User: How can a small helical protein grip a surface where oily side chains lie among lysines and exposed backbone groups? That is the problem at this site on 2-amino-4-hydroxy-6-hydroxymethyldihydropteridine diphosphokinase from Eubacteriales.

Target sequence: MKAEEAYIALGSNIGNRFENIQNAIKAISMIENTTVIKLSKIYETDPVGYVEQDKFLNMVVKIKTGLDPWALLERLQNIEIMLKRERTIRWGPRTIDLDILTYDDLVLNHPKLTIPHPEMLKRAFVLIPLRDIDPNIKFNGIGIDDYIKNCSDRHTVVLYKAFI

Starting minibinder, 66 residues: NEEERKKRYIERIEKILKLVKEKRYDEALEEADKLLKELARDPKGGEFFMIAHAIKEIAEELKAAQ

This is the structural model for those sequences.
């Protein structure tokens, strides 16, 4: 059975954001038939203009998985629920956001799951960490650096932590 | 106790780094995988998980380059 490669975006802006990221990575690593292959650095995004909420921590991970995209989505949603229940009030903001960015070369257009992620090419807080782990990735024949240059949020993305 | 657990993790990370330095990449990867499984289950193991994973990634790259 073939294992497929996927990029997952992680974001947290509530509570101990670094701890939330750590817990999410560990939980992803424990999904069946799934291995975390690469971790990006962690970045902090300064919201544009005056904003009352905390800044996000963002990162991207590369996984190899035997799960189909719907099963993977379900597992990621379960992680979001598990971490929300431990960290926040019942209906409060999410502790962690987990998004499937890509799943091999799959193009999926469904109301509940769109792959590639429909907003990823406009978000430097996704593309900059993705570049850490795949600097030569292309979308529509265009390199990731060119997409980053056109992101309106590119100047708000600041390195938070590197592990090497 | 927390300080002893932390010391054990550091010692295991140092063992993996020594194996990488000696170009014993399969042994380094095996030890890294064992440590990562333990760290994944430790509520306080998250930062060590990310460090150990970064070292595993380096060992994989070095193995592939030989």
């Amino acid at each position: 059975m073939k294992a497929e490669e996927a990029y997952i975006a992680l974001g947290s802006n509530i509570g101990n954001r670094f701890e939330n990221i750590q817990n999410a990575i560990k939980a992803i690593s424990m999904i069946e038939n799934t291995t975390v292959i690469k971790l990006s650095k962690i970045y902090e995004t300064d919201p544009v203009g005056y904003v009352e909420q905390d800044k996000f921590l963002n990162m991207v991970v590369k996984i190899k998985t035997g799960l189909d995209p719907w099963a993977l989505l379900e597992r990621l949603q379960n992680i979001e629920i598990m971490l929300k229940r431990e960290r926040t009030i019942r209906w409060g903001p999410r502790t962690i956001d987990l998004d499937i960015l890509t799943y091999d070369d799959l193009v999926l257009n469904h109301p509940k799951l769109t792959i590639p992620h429909p907003e990823m090419l406009k978000r430097a807080f996704v593309l900059i960490p993705l570049r850490d782990i795949d600097p030569n990735i292309k979308f529509n024949g265009i390199g990731i650096d060119d997409y980053i240059k056109n992101c309106s949020d590119r100047h708000t993305v600041v390195l938070y932590k590197a592990f090497i | 106790n927390e300080e002893e657990r932390k010391k054990r993790y550091i010692e295991r990370i140092e063992k993996i780094l020594k194996l990488v330095k000696e170009k014993r990449y399969d042994e380094a990867l095996e030890e890294a995988d064992k440590l990562l499984k333990e760290l994944a289950r430790d509520p306080k193991g998250g930062e060590f998980f990310m460090i150990a994973h970064a070292i595993k990634e380096i060992a994989e790259e070095l193995k592939a380059a030989q």

Advisor: It has to cover the nonpolar surface without stranding polar groups that give up their water. The starting binder lays its third helix across a helix and neighboring strands of the target. All structures and binding effects here are calculated predictions, with no experiment behind them. Every change is to the binder, and each variant is built from and compared with the current lead, initially the starting design.

User: What does D42E+H53Q do? Asp42 has a backbone hydrogen bond with the target's Lys26. His53 lies against the target's Val36, Ile37 and Leu39, hydrogen bonding to the Val36 backbone.

Advisor: Predicted binding is sharply reduced, and no reliable complex emerges. Glutamine can hydrogen bond but lacks histidine's flat ring, which may matter against this strand. The longer loop residue could also be responsible.

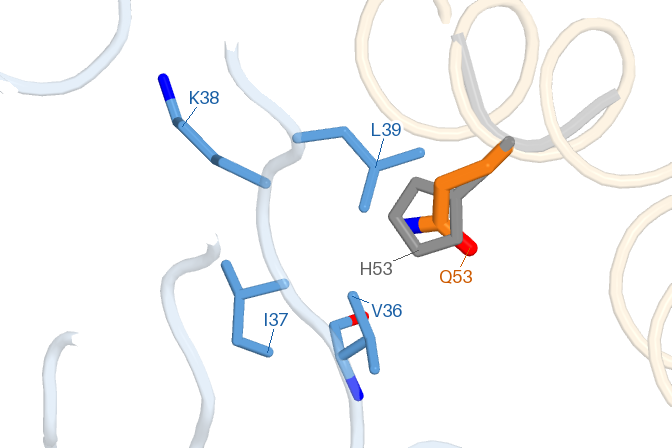
H53Q overlaid on the earlier pose beside target Val36, Ile37 and Leu39, with the old side chain gray, the new orange and target residues blue. Dashes in these pictures mark polar contacts in a single prediction; the text goes by what most predictions agree on, which may be fewer bonds.

User: And F49I+I58M? Phe49 rests on the target's Ile25, Lys26 and Ser29, while Ile58 meets its Ile164.

Advisor: The calculation strongly disfavors it, leaving the binding geometry unresolved. Both replacements are nonpolar, so shape may be the issue: isoleucine cannot spread over a helix as a phenyl ring does.

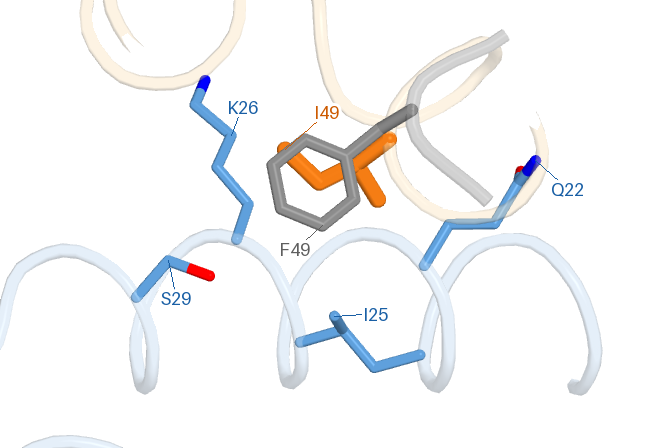
F49I with target Ile25, Lys26 and Ser29.

User: What about E47M+F49M+A54F? Glu47 touches the target's Phe18, Phe49 covers its helix, and Ala54 sits against its Phe163 and Ile164.

Advisor: Predicted affinity is much lower, with no dependable placement. Losing the ring at 49 or crowding position 54 could each outweigh any benefit from a nonpolar residue at 47.

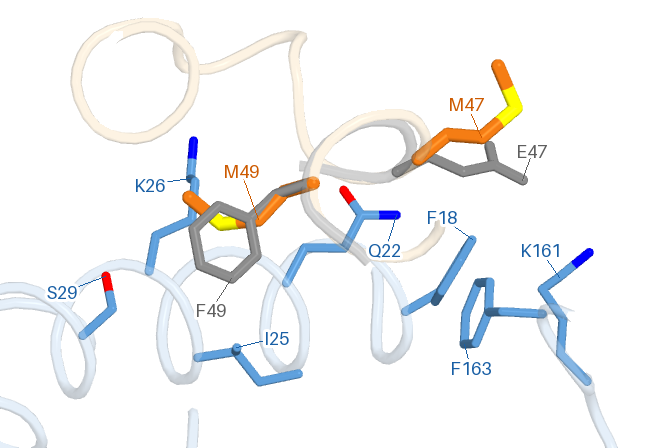
F49M and E47M overlaid on the earlier pose, near target Phe18, Ile25, Lys26 and Phe163.

User: How does G46A+H53M+E57D fare? Gly46 grazes the target's Gln22 and Lys26, and His53 holds the strand. Glu57 leans on the target's Lys38 and hydrogen bonds to its Leu39 backbone.

Advisor: It is heavily disfavored by the calculation, and its position on the target is uncertain. Methionine cannot reproduce histidine's hydrogen bond, and aspartate may be too short to reach the backbone, so both strand anchors could be lost.

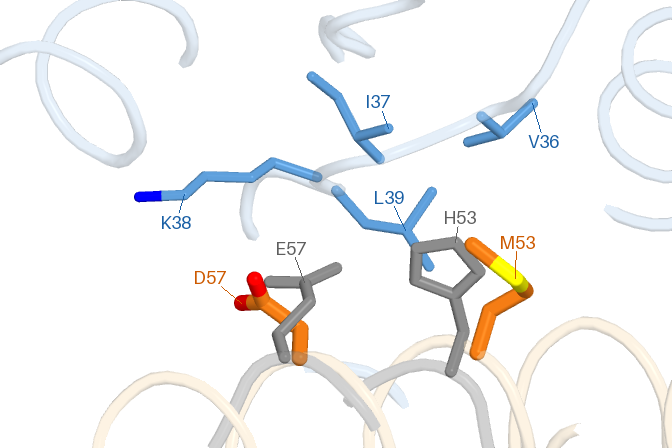
H53M and E57D with target Val36, Ile37, Lys38 and Leu39.

User: Consider L39K+M50N. The binder's Leu39 only brushes the target's Lys26, while Met50 nestles among the target's Ile25, Leu39, Ile42, Met59 and Phe163.

Advisor: Predicted binding is greatly reduced, without a convincing complex. Asparagine would put an amide in an oily hollow, a likely cost, and the new lysine might be repelled by the target's Lys26.

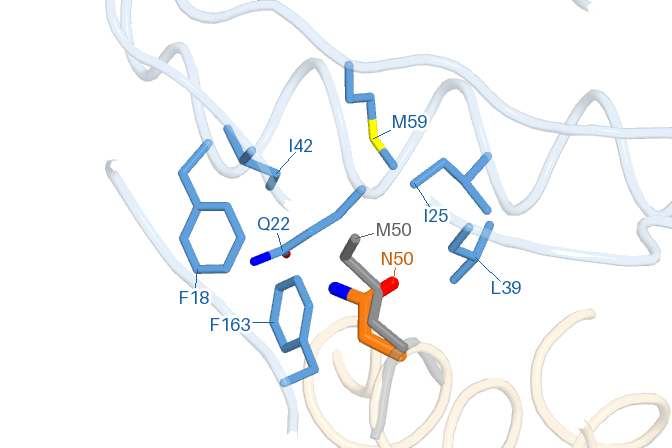
M50N overlaid on the earlier pose among target Ile25, Leu39, Ile42 and Phe163.

User: What happens with F49M+I58L? Again these are the ring over the target's Ile25, Lys26 and Ser29, and the contact with its Ile164.

Advisor: Predicted affinity is far lower, and the docking is unsettled. Every variant lacking Phe49 so far behaves this way, which suggests the ring matters, though each carries other changes.

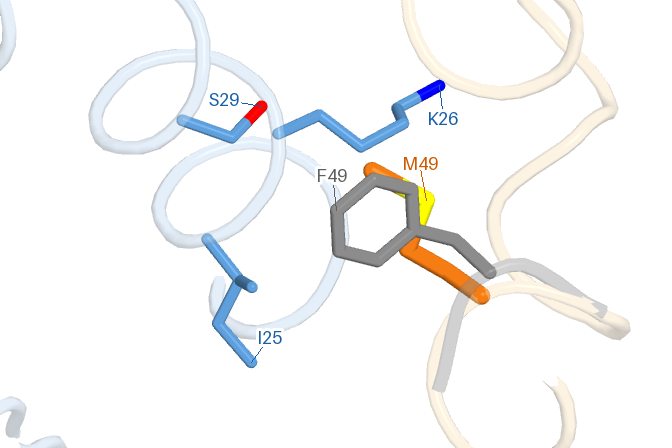
F49M overlaid on the earlier pose beside target Ile25, Lys26 and Ser29.

User: And R12F+M50P? Arg12, in the first helix, has no lasting contact with the target; Met50 occupies the hollow.

Advisor: This pair is strongly disfavored, with no trustworthy arrangement predicted. Proline is the likelier cause, since it interrupts helical hydrogen bonding and has little reach.

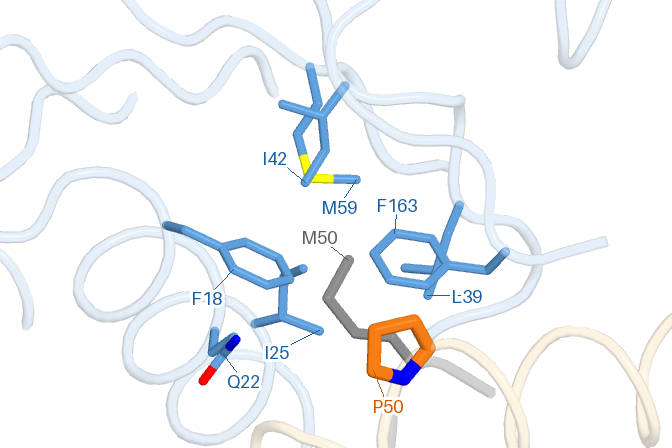
M50P overlaid on the earlier pose among target Phe18, Ile25, Leu39 and Ile42.

User: What of A40V+M50I+H53N? Ala40 touches the target's Met30, Met50 sits in the hollow, and His53 bonds to the target's Val36 backbone.

Advisor: Predicted binding is reduced, and the binder docks differently. Val40 now meets the target's Ala27, Met30 and Met82, Ile50 its Asn23, and Asn53 its Lys26. Positions 50 and 53 have left their original partners, possibly because asparagine cannot hold the strand as histidine does.

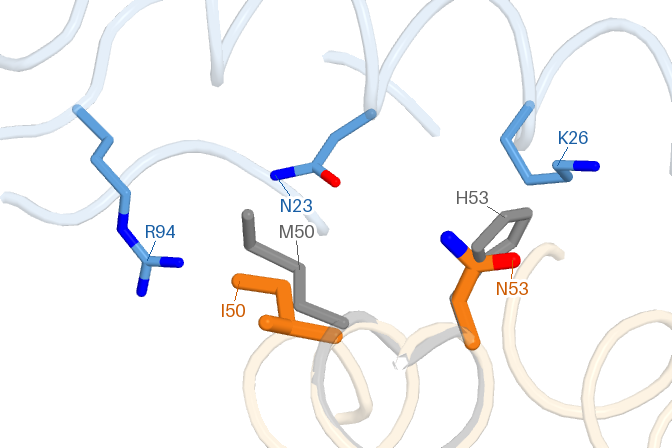
M50I and H53N, with the old binder overlaid on the new pose, near target Asn23, Lys26 and Arg94.

User: How about E57S+I58V? Glu57 engages the target's Lys38 and Leu39 backbone, and Ile58 its Ile164.

Advisor: The calculation disfavors it by a wide margin and finds no clear binding mode. Serine lacks glutamate's reach and charge, probably a greater loss than trimming a carbon from isoleucine.

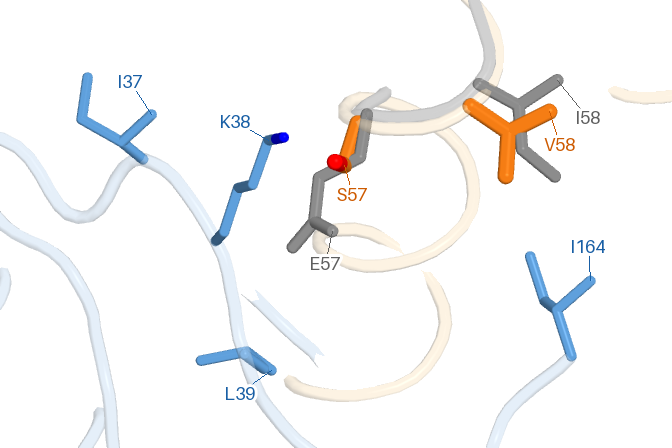
E57S and I58V with target Lys38, Leu39 and Ile164.

User: What follows from E47D+M50T+I51V? Glu47 lies on the target's Phe18, Met50 is in the hollow, and Ile51 skims the target's Phe163.

Advisor: Predicted affinity drops steeply, and the complex is poorly defined. All three side chains shrink, and threonine brings a hydroxyl into nonpolar surroundings, so poorer burial is a plausible reason.

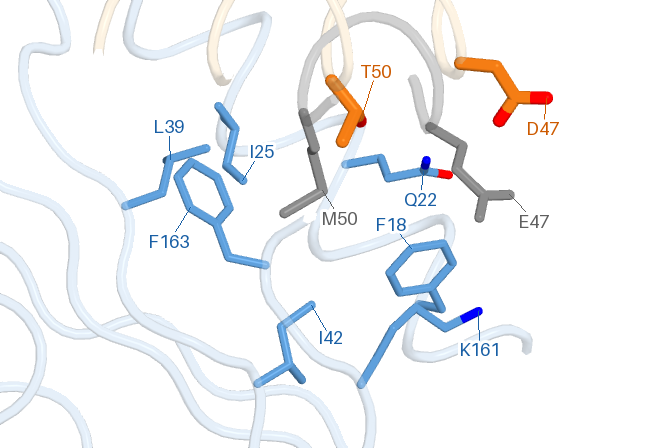
M50T and E47D with target Phe18, Ile25, Leu39 and Phe163.

User: And A40E+E60S+E61R? Ala40 contacts the target's Met30; neither glutamate holds a consistent contact.

Advisor: Predicted binding is much reduced, with no secure placement. A carboxylate may sit badly against Met30, and Arg61 could bring positive charge near the target's Lys38. The effects cannot be separated.

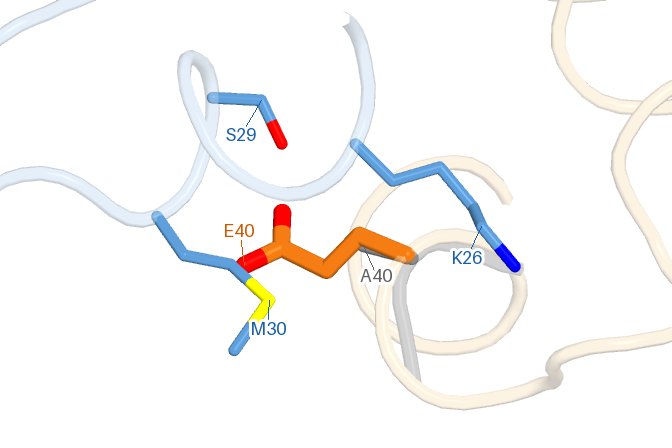
A40E overlaid on the earlier pose near target Lys26, Ser29 and Met30.

User: What does I13L+E47L do? Ile13 has no regular partner on the target, and Glu47 rests against the target's Phe18.

Advisor: Predicted binding is improved, and this variant becomes the current lead. Leu47 touches both Phe18 and Phe163 of the target, while Leu13 stays out of the interface. Met50 loses the target's Met59, and Ala54 loses its Ile164. Leucine plausibly suits the aromatic rings better than a carboxylate, though I13L may contribute, and the earlier E47M variant shows that a nonpolar residue here guarantees nothing.

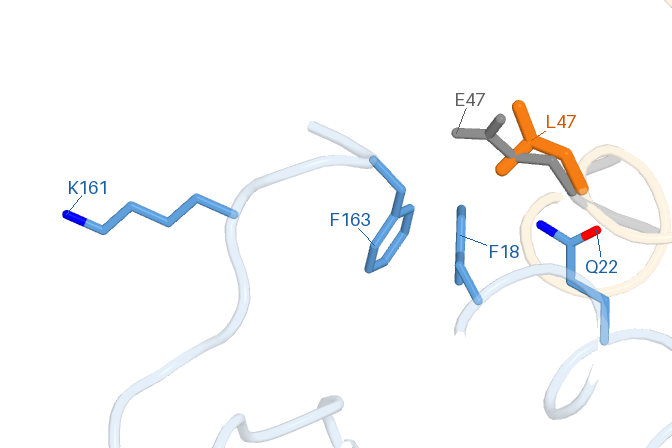
E47L with target Phe18, Gln22, Lys161 and Phe163.

User: And M50I+I58V? In the current lead, Met50 contacts the target's Phe18, Ile25, Leu39 and Ile42, while Ile58 has no stable contact.

Advisor: Predicted binding is essentially unchanged, so the lead stays. Ile50 keeps those partners except Ile42, Val58 remains clear of the target, and Leu47 gains the target's Ile164. The hollow appears to accept another aliphatic side chain, hinting that M50I was not the main trouble in the variant that docked differently.

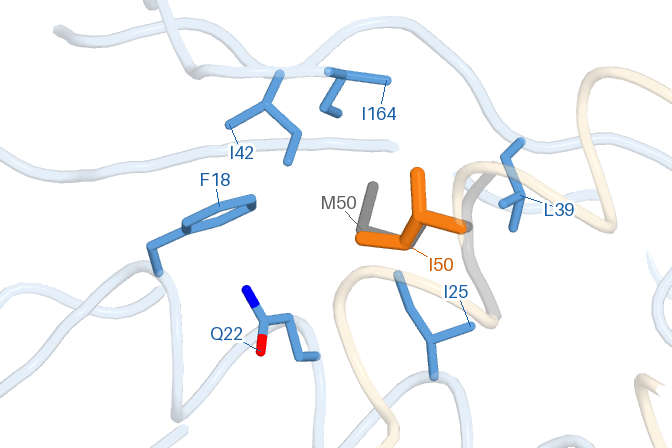
M50I with target Phe18, Ile25, Leu39 and Ile42.

User: What about A40V+M50V+A54R? Ala40 meets the target's Met30, Met50 is in the hollow, and Ala54 now has no persistent partner.

Advisor: Predicted affinity is about level, and these changes are not kept. Val40 retains Met30, but Val50 only grazes the target's Gln22, Ile25 and Leu39, and Phe49 loses the target's Ser29. Arg54 hydrogen bonds to the target's Ser40 backbone, which may offset the looser fit.

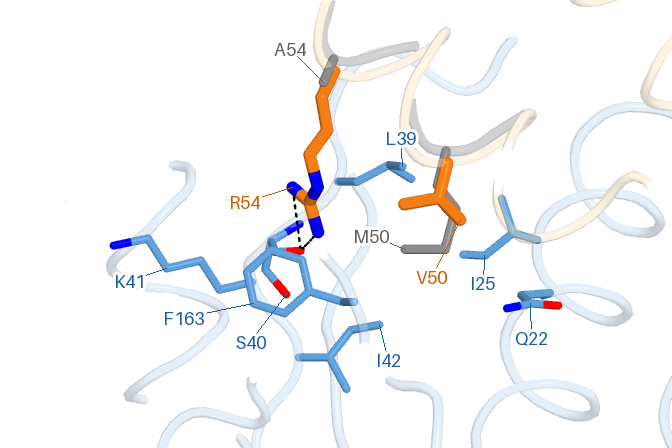
M50V and A54R with target Ile25, Leu39, Ser40 and Ile42.

User: How does P43K+F49Y compare? Pro43, in the loop, lightly touches the target's Asn23 and Lys26; Phe49 covers its Ile25, Lys26 and Ser29.

Advisor: It is strongly disfavored by the calculation. Tyr49 keeps the same partners and Lys43 gains a backbone hydrogen bond with Lys26, so the contacts do not explain the drop. A more flexible loop or a poorly accommodated hydroxyl might.

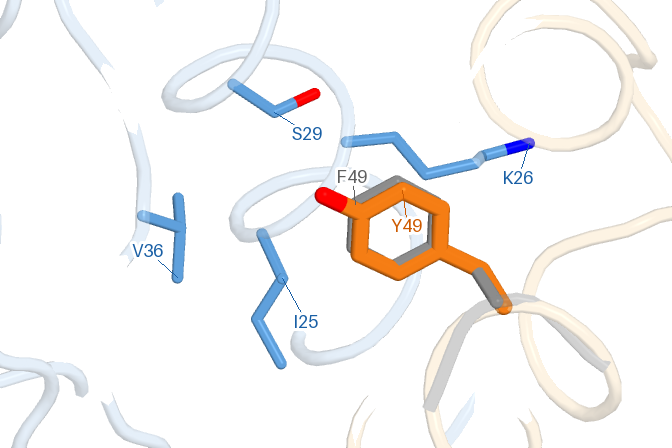
F49Y with target Ile25, Lys26, Ser29 and Val36.

User: And F49N+M50Q? These neighbors cover the target's helix and the adjoining hollow, both touching its Ile25.

Advisor: Predicted affinity falls a long way, and no credible complex forms. Two amides replace the nonpolar center of the interface, and burying them probably costs more than they return.

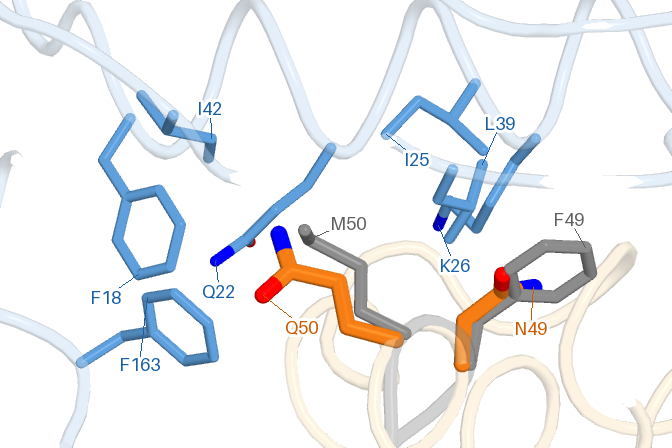
M50Q and F49N overlaid on the earlier pose near target Phe18, Ile25, Lys26 and Leu39.

User: What comes of R12F+L35Y+F48L? They lie one in each helix, and none of the old residues keeps contact with the target.

Advisor: The calculation favors this variant, which becomes the current lead with all three changes. The new residues also stay off the target, so their contacts offer no explanation. They may steady the helical bundle, but none can be credited individually.

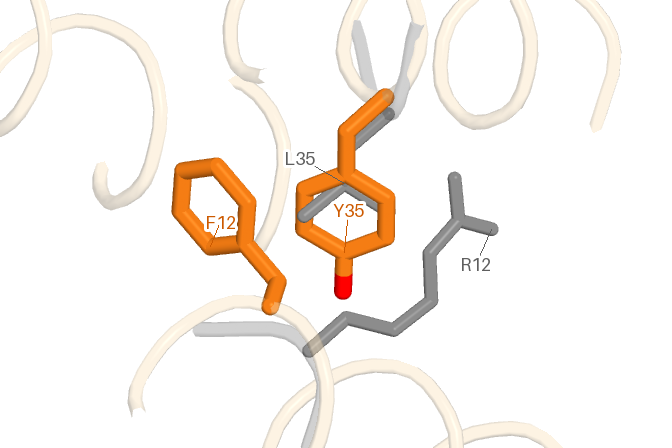
R12F and L35Y, with no target residue near enough to be drawn.

User: And R8K+K44N+F49Y? Arg8 and Lys44 have no sustained target contacts, and Phe49 still lies over the target's Ile25, Lys26 and Ser29.

Advisor: Predicted binding is reduced. Lys8 stays away, Asn44 brushes the target's Lys26, and Tyr49 preserves the ring's contacts. Both tyrosine variants lose ground, which casts suspicion on the hydroxyl without isolating it.

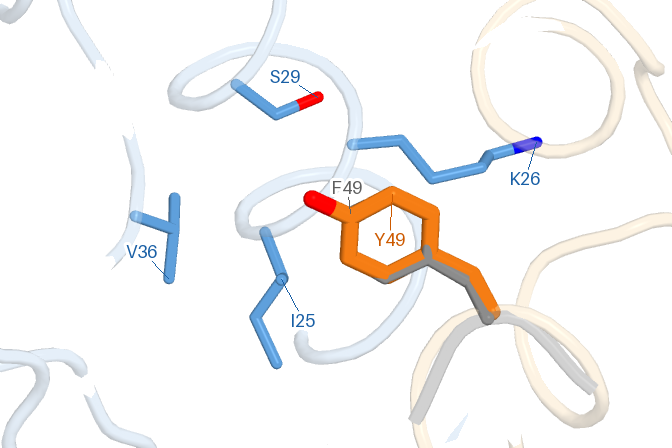
F49Y beside target Ile25, Lys26, Ser29 and Val36.

User: What about D42S+E57T+E61H? Asp42 has its backbone hydrogen bond with the target's Lys26, and Glu57 engages the target's Lys38 and Leu39. Glu61 now forms a salt bridge with that Lys38.

Advisor: Predicted affinity is far lower, and the binder has no well-supported position. Three negative charges disappear from beside target lysines, and threonine probably cannot reach the strand backbone.

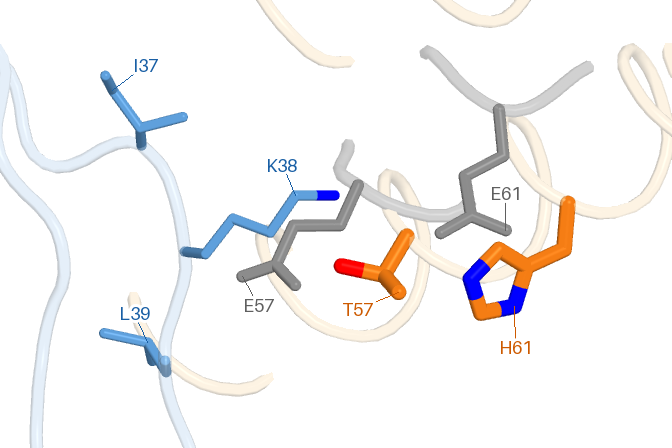
E57T and E61H with target Ile37, Lys38 and Leu39.

User: Which design is best overall?

Advisor: The current lead, carrying R12F+I13L+L35Y+E47L+F48L. Its predicted binding is improved over the start, and its interface is modelled with confidence. Of those changes, only Leu47 contacts the target, at Phe18.

Final sequence: NEEERKKRYIEFLEKILKLVKEKRYDEALEEADKYLKELARDPKGGLLFMIAHAIKEIAEELKAAQ

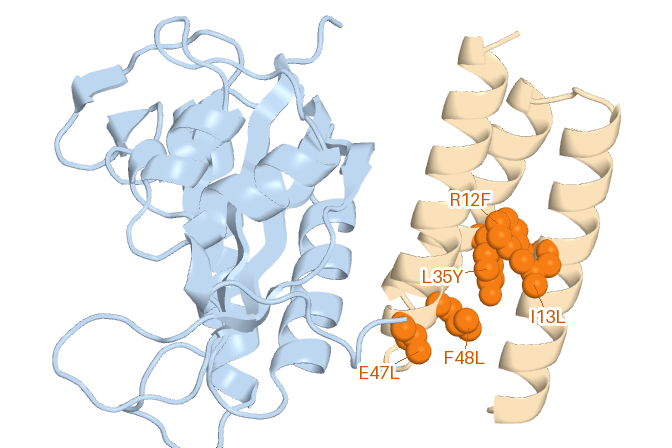
The final complex, with the target pale blue, the binder pale orange and side chains that differ from the start as orange spheres.

User: So what does this target want from a binder?

Advisor: The predictions favor a nonpolar center with polar anchors at its edges. On the binder, that means phenylalanine at 49 over the target's Ile25, Lys26 and Ser29, leucine at 47 against its Phe18, and methionine at 50 in the hollow lined by its Ile25, Leu39 and Ile42. Isoleucine appears tolerated at 50, as does valine alongside Arg54. A small nonpolar residue at 40 suits the target's Met30.

At the edges, they favor His53 and Glu57 bonding to the target's Val36 and Leu39 backbones, Glu61 pairing with its Lys38, and Asp42 beside its Lys26.

They argue against polar residues or proline at 50, replacing Phe49 even with tyrosine, exchanging His53, shortening Glu57, and stripping negative charge from beside the lysines. Because every variant combines changes, each of these preferences remains an inference.